Client: My target is HmuV, a putative hemin ABC transport system ATP-binding protein from Gammaproteobacteria: MLELDNVSIKKGTKKILDHVTMAVSAGQVVVIIGPNGAGKSSALKAMTGDYKPDFGRVSLNNRPLKQFSFAELAQLRAVMSQSYEMNFPFSVHEVIEMGAFAFANQLSQYQHQAMFKEVTDLLDVSALLKRNFTHLSGGEQQRVQLARVLLQLFPALELVRERAAAAPYLLIDEPTASLDLFHQYQVMKVAKKMASKGAGVVVVLHDLSLAASFADVIYVMQQGRVVAQGAPAEVLQPDILQSVYQIRAHLHRPNHYFPHLQISTVV

My starting nanobody is: QLQLVESGGGLVQAGGSLRLSCTASGSTDVMGWFRQGPGKEREFVASIGWSGRYPYYVDSVKGRFTISRDNAKNTLYLQMNSLKSEDTAVYYCAAFVWRSTRLDSHWGKGTRVTVSS

Predicted complex (target, then binder):
């Protein structure tokens, strides 16, 4: 389990997280939603260790997160940030290959090649491999970054299967923001597939219909706090949508179609 | 802290060759070379991932420069052949290491290459 226990974080005078409690278990897809500035990315950064809590605790498998080395964390969780400081003109191949570094001494060349082919096929990036990453569209860059993250995750999932090792975690910040509709659903299907293989998955999303389609548990954030949590049907209720998003709406869940939000007005 | 130490710079005649080395104090994901000519911004030259198999070059050096690495020695190399006066620059070694959610960059102090006509 990866968890925040009553976490508060200040940046300057602003409390960006205020007594936040949330957790993800192995095999579970957790989605964090909320308006801009609600603290979603900050909660993810607390889970990664990029932000240290002023109060409360972050733990991975009942150990304080601060007790892990970066090398240990690289084998137990893979993270896709909303943005990267990429001032080096990497090839797409180089960017993706970085994902395998955490397990460099544990993979045969054959295993590496097989996993590399699998992730590039899953994310539809094989044609991009020789290109300069910085010249890609935002959507192409997002798919390449997810491929890197999956290449890090795959050896960890293999150890779970072969040795009953501790489950790895996949933490993704707004992976759909620059994607067309097809790729938005493909990314979320990939995230769900990783959970079905035993990973604990956390995704920050803005799209409530995607959250309803793919989440096992939703956390709703507002003003640095968790204001609701539960299954999509329990959380995406008209009163919560109005108080958090200032919309009058309900979640429609038709048979054989993905759920969608029916909005009557803004308030 | 990751430390990078370049060596192998010097004065060479146009058409000549020079080999740069960079030793890192620890393991790295990607390593590369940048250069800064007089009055110019720092520019990318070449990079190579930890596998050592897929080098990448700026167009102006393709076919003349060869990047390689020896992970057992934590050492990056740049073989520079058919040198031109426009290759005159301070050459910087760079290494990139994942730190949680960000890719940290580390830079050497540079080694000077001067190509005389």
């Amino acid at each position: 389990m990866l968890e925040l226990d009553n976490v508060s974080i200040k940046k300057g005078t602003k409390k960006i997280l205020d007594h936040v409690t949330m957790a993800v278990s192995a095999g579970q897809v957790v989605v964090i939603i909320g308006p801009n500035g609600a603290g979603k990315s900050s909660a993810l950064k607390a889970m990664t260790g990029d932000y240290k809590p002023d109060f409360g605790r972050v733990s991975l498998n009942n150990r304080p997160l601060k007790q892990f080395s970066f090398a240990e964390l690289a084998q137990l969780r893979a993270v896709m940030s909303q943005s990267y400081e990429m001032n080096f003109p990497f090839s797409v191949h180089e960017v993706i290959e970085m994902g395998a570094f955490a397990f460099a001494n544990q993979l045969s060349q054959y295993q590496h090649q097989a996993m590399f082919k699998e992730v590039t096929d899953l994310l539809d990036v094989s044609a991009l491999l020789k290109r300069n990453f910085t010249h890609l569209s935002g959507g192409e860059q997002q798919r390449v970054q997810l491929a890197r993250v999956l290449l890090q995750l795959f050896p960890a999932l293999e150890l779970v299967r072969e040795r009953a090792a501790a489950a790895p975690y996949l933490l993704i910040d707004e992976p759909t923001a620059s994607l067309d509709l097809f790729h938005q659903y493909q990314v979320m299907k990939v995230a769900k597939k990783m959970a079905s293989k035993g990973a604990g998955v956390v995704v920050v999303l803005h799209d409530l219909s995607l959250a309803a389609s793919f989440a096992d548990v939703i956390y709703v954030m507002q003003q640095g706090r968790v204001v609701a949590q539960g299954a999509p049907a329990e959380v995406l209720q008209p009163d919560i949508l109005q108080s958090v998003y200032q919309i009058r709406a309900h979640l429609h869940r038709p048979n054989h179609y993905f759920p969608h939000l029916q909005i009557s007005t803004v308030v | 802290q990751l430390q990078l130490v370049e060596s192998g710079g010097g004065l060479v005649q146009a058409g000549g060759s020079l080999r740069l080395s960079c030793t890192a104090s620890g393991s790295t994901d990607v390593m590369g070379w940048f250069r800064q000519g007089p009055g110019k911004e720092r520019e990318f030259v070449a990079s190579i991932g930890w596998s050592g198999r897929y080098p990448y070059y700026v167009d102006s050096v393709k076919g003349r420069f060869t990047i390689s690495r020896d992970n057992a020695k934590n050492t990056l190399y740049l073989q520079m052949n058919s040198l031109k006066s426009e290759d005159t620059a301070v050459y910087y070694c760079a290494a990139f290491v994942w730190r949680s959610t960000r890719l940290d960059s580390h830079w050497g102090k540079g080694t000077r290459v001067t190509v005389s006509s």

How does it sit on the target?

Consultant: It has no reliably predicted placement. All structures and outcomes here come from computation, not from experiment. Numbering runs sequentially along each chain rather than following an antibody scheme. Each candidate edits the best nanobody so far, which I call the parent.

Client: What does Y54T/S100Y/T101S do?

Consultant: It performs about the same in silico, so the parent stays. The edits remove an aromatic ring from CDR2, add one to CDR3 and trim its neighbor. Neither design settles into a clear position, leaving no contacts to compare.

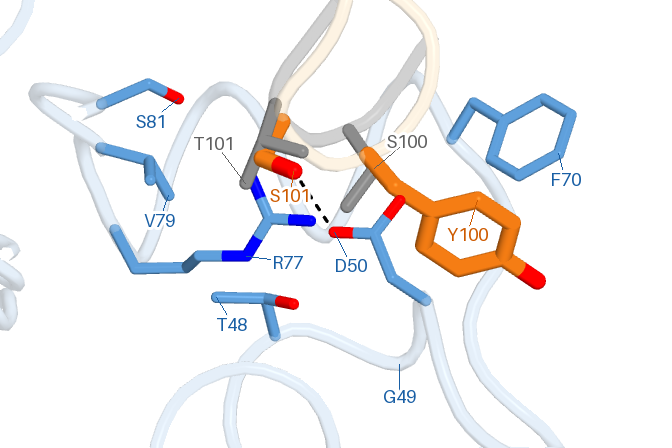
S100Y/T101S near target D50, F70 and R77, with old side chains gray, new ones orange and target residues blue. Dashes in these pictures mark polar contacts in a single prediction; the text goes by what most predictions agree on, which may be fewer bonds.

Client: And V30I/G32H/Y56H?

Consultant: That candidate is a poorer predicted binder. It enlarges a CDR1 valine and introduces histidines after CDR1 and CDR2. Replacing glycine could crowd the fold, but without a dependable placement that is conjecture.

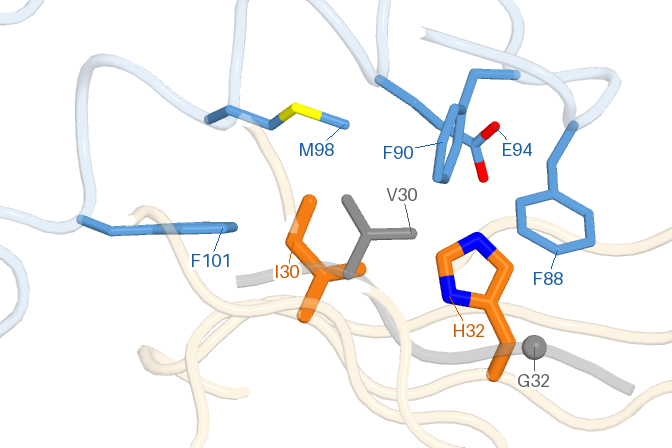
V30I/G32H beside target F88, F90 and M98.

Client: What about S47A/Y54F?

Consultant: It underperforms in silico. Each edit removes a hydroxyl, one at the approach to CDR2 and one within it. The placement remains uncertain, so contacts cannot explain the decline.

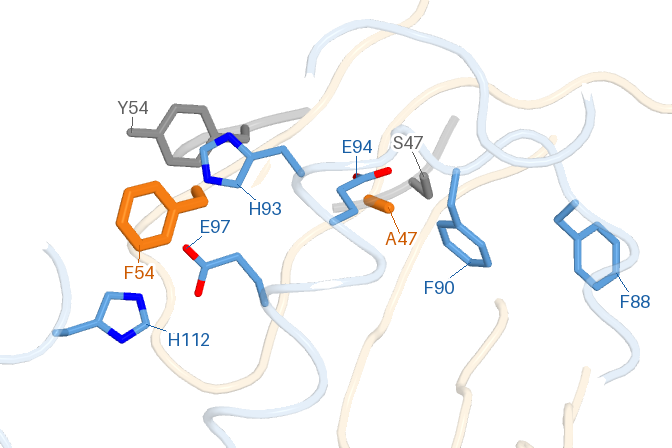
S47A/Y54F with target F88, H93 and E94.

Client: Suppose the pair is R53A/Y54F?

Consultant: Predicted binding is essentially unchanged, and the starting design remains the parent. CDR2 loses a positive charge and a hydroxyl, still without a defined site on the target.

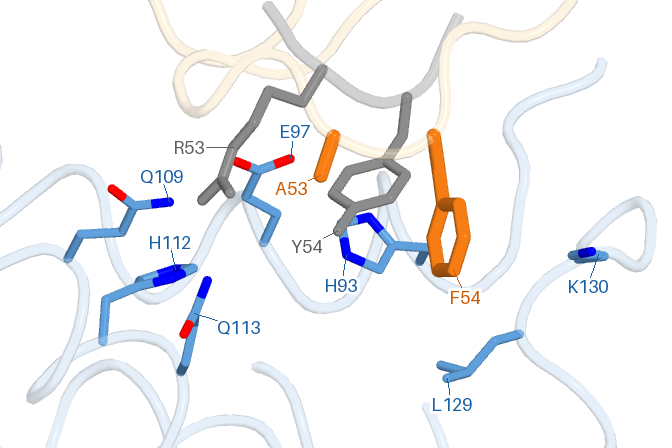
R53A/Y54F near target H93, Q113 and K130.

Client: How does A94K/L103W fare?

Consultant: The result is a poorer predicted binder. It puts a charge at the base of CDR3 and a bulky ring farther along. Either might be hard to accommodate, though there is no trustworthy geometry to judge from.

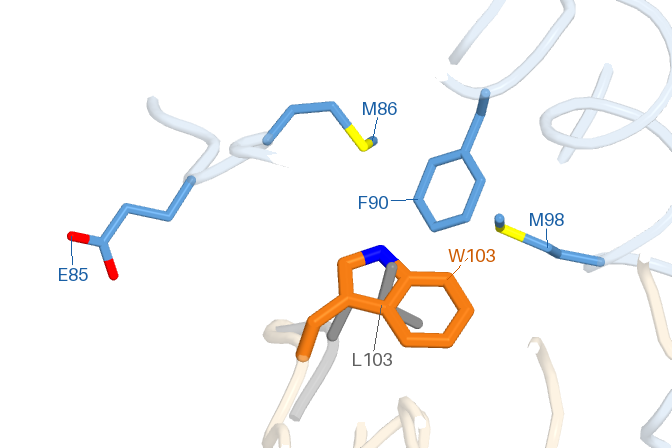
L103W beside target M86, F90 and M98.

Client: What happens with D29Y/Y54F?

Consultant: This candidate outperforms in silico and becomes the parent. The nanobody now has a credible placement. In CDR1, Y29 rests against target A100, F101, A104 and H112, while F54 in CDR2 meets target H93 and K130. The largely nonpolar patch around target F101 plausibly suits a ring better than a charged aspartate. Y54F brings no gain in the earlier pairings, which points toward D29Y, but neither edit appears alone.

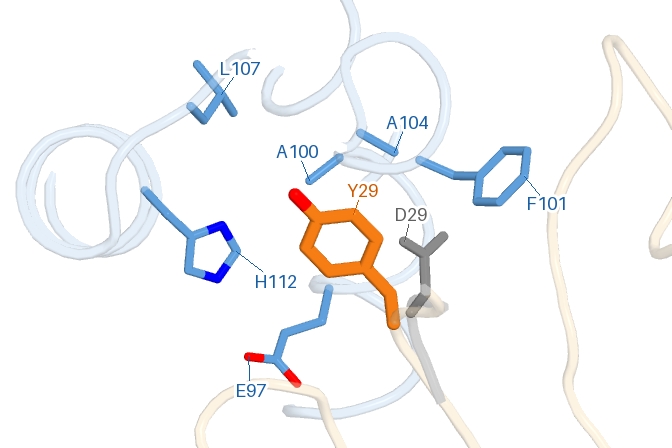
D29Y near target A100, F101, A104 and H112, with the two designs overlaid.

Client: What does W50R/W98E do to that parent?

Consultant: It makes a far poorer predicted binder, with no dependable placement. In the parent, W50 in CDR2 lies against target Q109 and H112 and makes a backbone hydrogen bond to target E97. W98 in CDR3 contacts target Y84, M86, M98 and R148. Swapping both large rings for charges probably sacrifices too much packing, even with a target arginine near the new glutamate.

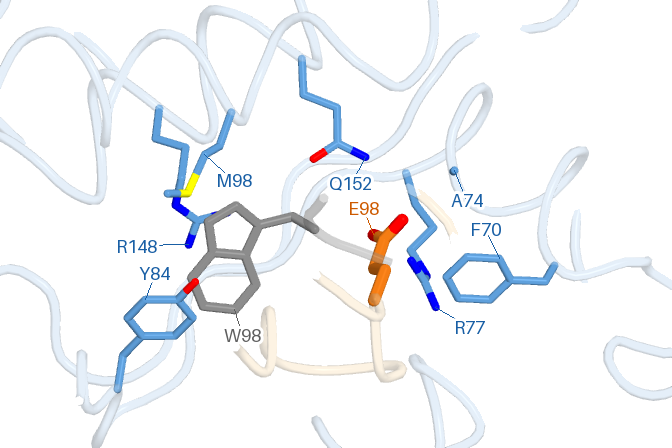
W98E among target Y84, M98 and R148.

Client: And I48F/Y56A?

Consultant: It underperforms heavily in silico, and the placement again becomes uncertain. These positions flank CDR2. The parent's I48 makes a backbone hydrogen bond to target E94, while Y56 touches target P89 and hydrogen-bonds to target N132. Phenylalanine might displace that backbone, and alanine can supply neither the ring nor the hydroxyl of tyrosine.

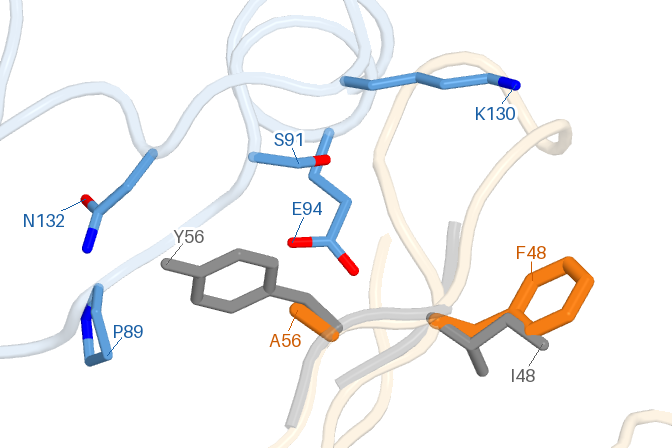
I48F/Y56A overlaid on the parent's pose, near target P89, E94 and N132.

Client: How about W50R/R53D/V97L?

Consultant: This one is a poorer predicted binder. R50 trades the tryptophan's contacts for a hydrogen bond to target N105. Position 53 only grazes the target with either side chain. In CDR3, V97 rests on target F101, whereas L97 finds no consistent partner. Lost nonpolar packing is a plausible cause.

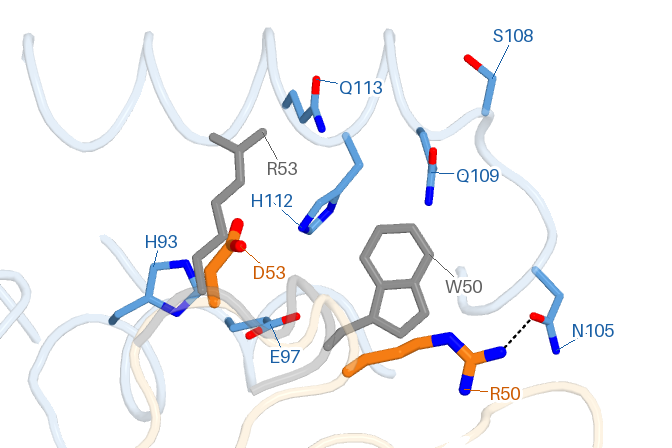
W50R/R53D with target H93, E97, N105 and H112.

Client: What comes of F54Y/S100G?

Consultant: It underperforms by a wide margin in silico and has no clear placement. Restoring the hydroxyl alters the ring lying against target H93 and K130. Glycine removes the serine side chain where the parent hydrogen-bonds to target R77, and may loosen CDR3. The two effects cannot be separated.

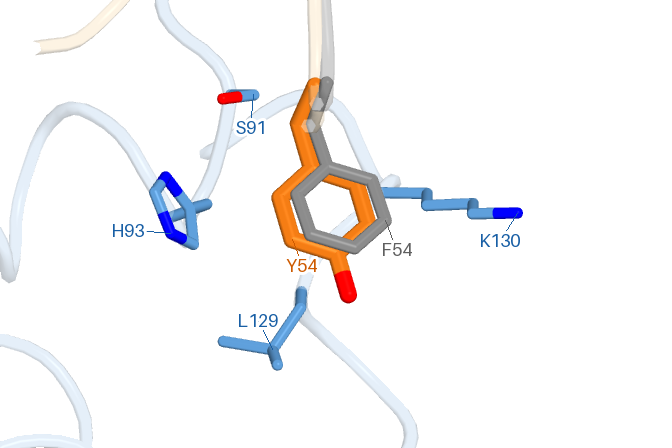
F54Y beside target H93 and K130.

Client: And Y29M/W98I?

Consultant: That is a better predicted binder, and both edits carry forward. M29 contacts target M98 and F101, giving up the tyrosine's reach to target A100, A104 and H112. I98 keeps target Y84, M98 and R148 as partners but loses M86.

Elsewhere, binder S27 and W50 gain contact with target F101, and binder framework residue F44 with target F88. Binder W50, T101 and L103 lose their packing against target Q109, V79 and M98, respectively. The smaller hydrophobic side chains may let the whole face seat more comfortably.

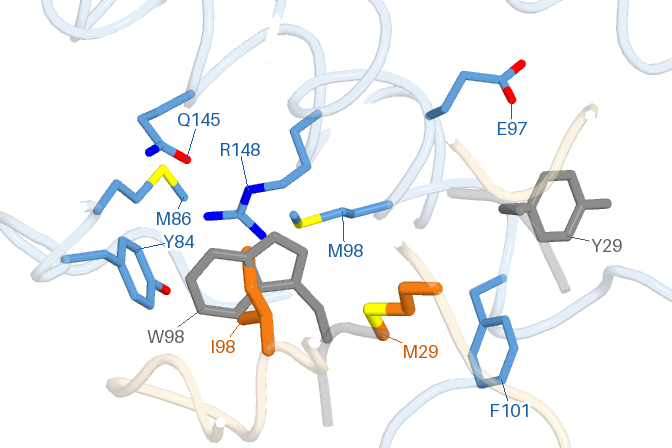
Y29M/W98I among target Y84, M98, F101 and R148.

Client: What about M29Y/W50R from there?

Consultant: It underperforms the new parent in silico. Y29 covers target A100, F101 and A104 and hydrogen-bonds to the A100 backbone, but leaves target M98. R50 replaces the tryptophan's packing on those same three residues with a backbone hydrogen bond to target E97 and a hydrogen bond to target N105. Binder F54 and V97 gain contacts, while S27, F44 and L103 lose theirs with target F101, F88 and F90, respectively. The gains apparently fail to cover the losses.

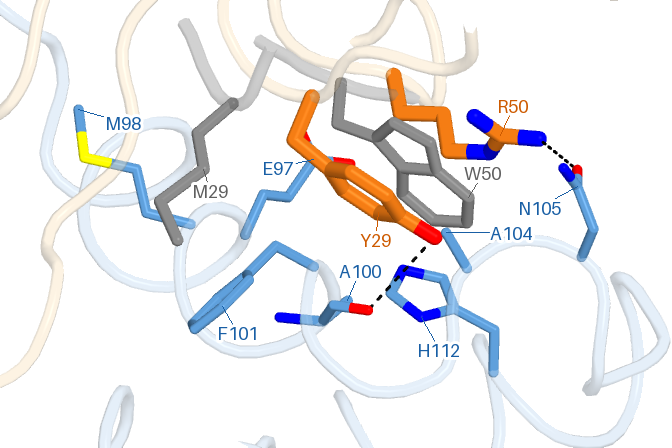
M29Y/W50R near target E97, A100, F101 and N105.

Client: How does M29L/S47K compare?

Consultant: It is a poorer predicted binder. L29 keeps methionine's partners. S47 touches target F88 and hydrogen-bonds to target E94; K47 forms a salt bridge with that glutamate and also reaches target F90 and the P89 backbone. However, the nanobody shifts. Binder V30, A94 and F96 gain contacts, while S27, V30 and F44 come away from target F101, M98 and F88, respectively. An attractive local bond may cost fit elsewhere.

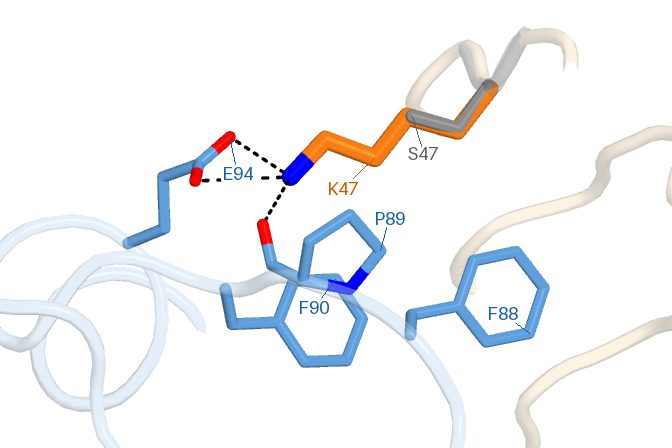
S47K near target F88, P89, F90 and E94, with the parent overlaid on the candidate's pose.

Client: What does S27L/W50R/S51D give?

Consultant: It outperforms in silico and takes over as parent. In CDR1, L27 extends serine's contact with target F101 to A104. R50 leaves that patch and makes a backbone hydrogen bond to target E97. S51 hydrogen-bonds to the same glutamate; D51 does so through the backbone and adds a hydrogen bond to target H93, although it brings two negative charges close together. Binder M29 moves from target M98 to E97 and A100.

W50R also appears in three candidates that underperform, so its companions may be compensating here, with leucine covering nonpolar surface that tryptophan vacates. No single edit can take the credit.

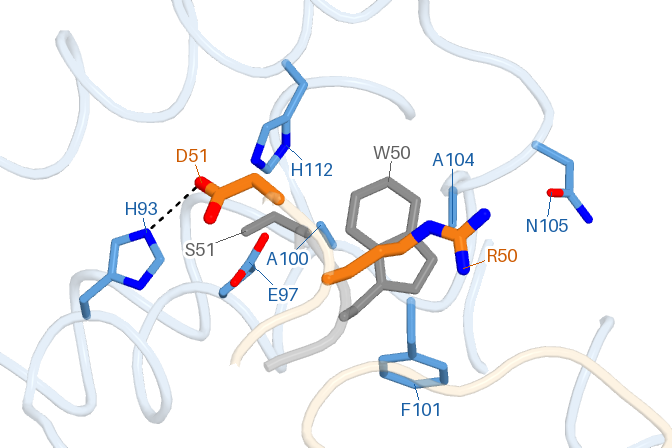
W50R/S51D beside target H93, E97 and F101.

Client: And G49T/R53Y/R102Y?

Consultant: The candidate underperforms in silico, so the parent stands. Where the old CDR2 residues merely brush the target, T49 presses against target H93, E94 and E97, and Y53 hydrogen-bonds to target Q113. CDR3 position 102 hardly reaches target Y84 either way. Meanwhile, binder R50 and D51 both lose their backbone hydrogen bonds to target E97, suggesting that added bulk disturbs the loop.

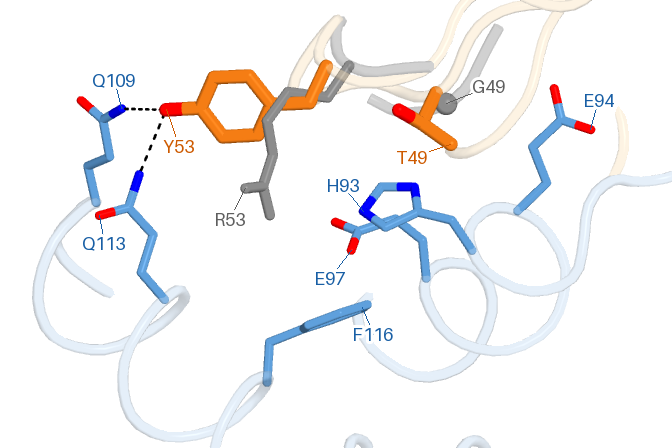
G49T/R53Y with target H93, E94, E97 and Q113.

Client: Which design is best overall?

Consultant: The one carrying S27L/D29M/W50R/S51D/Y54F/W98I. It is a far better predicted binder than the start, though its interface is modelled with only moderate confidence: QLQLVESGGGLVQAGGSLRLSCTASGLTMVMGWFRQGPGKEREFVASIGRDGRFPYYVDSVKGRFTISRDNAKNTLYLQMNSLKSEDTAVYYCAAFVIRSTRLDSHWGKGTRVTVSS

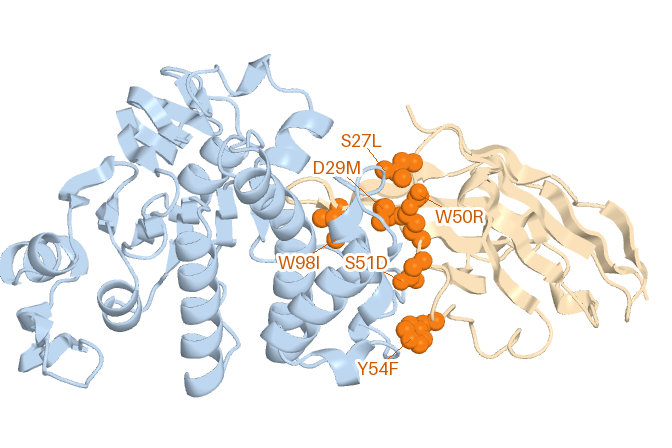
The whole final complex, with the target pale blue, the binder pale orange and side chains that differ from the start as orange spheres.

Client: So what does this target want from a binder?

Consultant: The predictions favor hydrophobic coverage of the target helix bearing M98 and F101 and of the loop before it. Binder L27, M29 and V97 surround target F101, while I98 meets target Y84, M98 and R148. Binder aromatics F34, F44, Y56 and F96 cover the target's F88 to F90 stretch, and binder V30 and L103 bridge target F90 and M98.

Polar contacts complete the modelled fit. Binder S47 and I48 hydrogen-bond to target E94, and R50 and D51 make backbone bonds to target E97, with binder F54 resting nearby on target H93 and K130. The small hydroxyl residues S100 and T101 in CDR3 bond to target D50.

The predictions disfavor extra bulk at binder positions 47 to 49, charges at both 50 and 98, and stripping the side chains at 56 or 100. Each warning comes from combined edits, so it is tentative for any one position. Overall, they favor preserving the surrounding packing and backbone bonds over adding a new bond at their expense.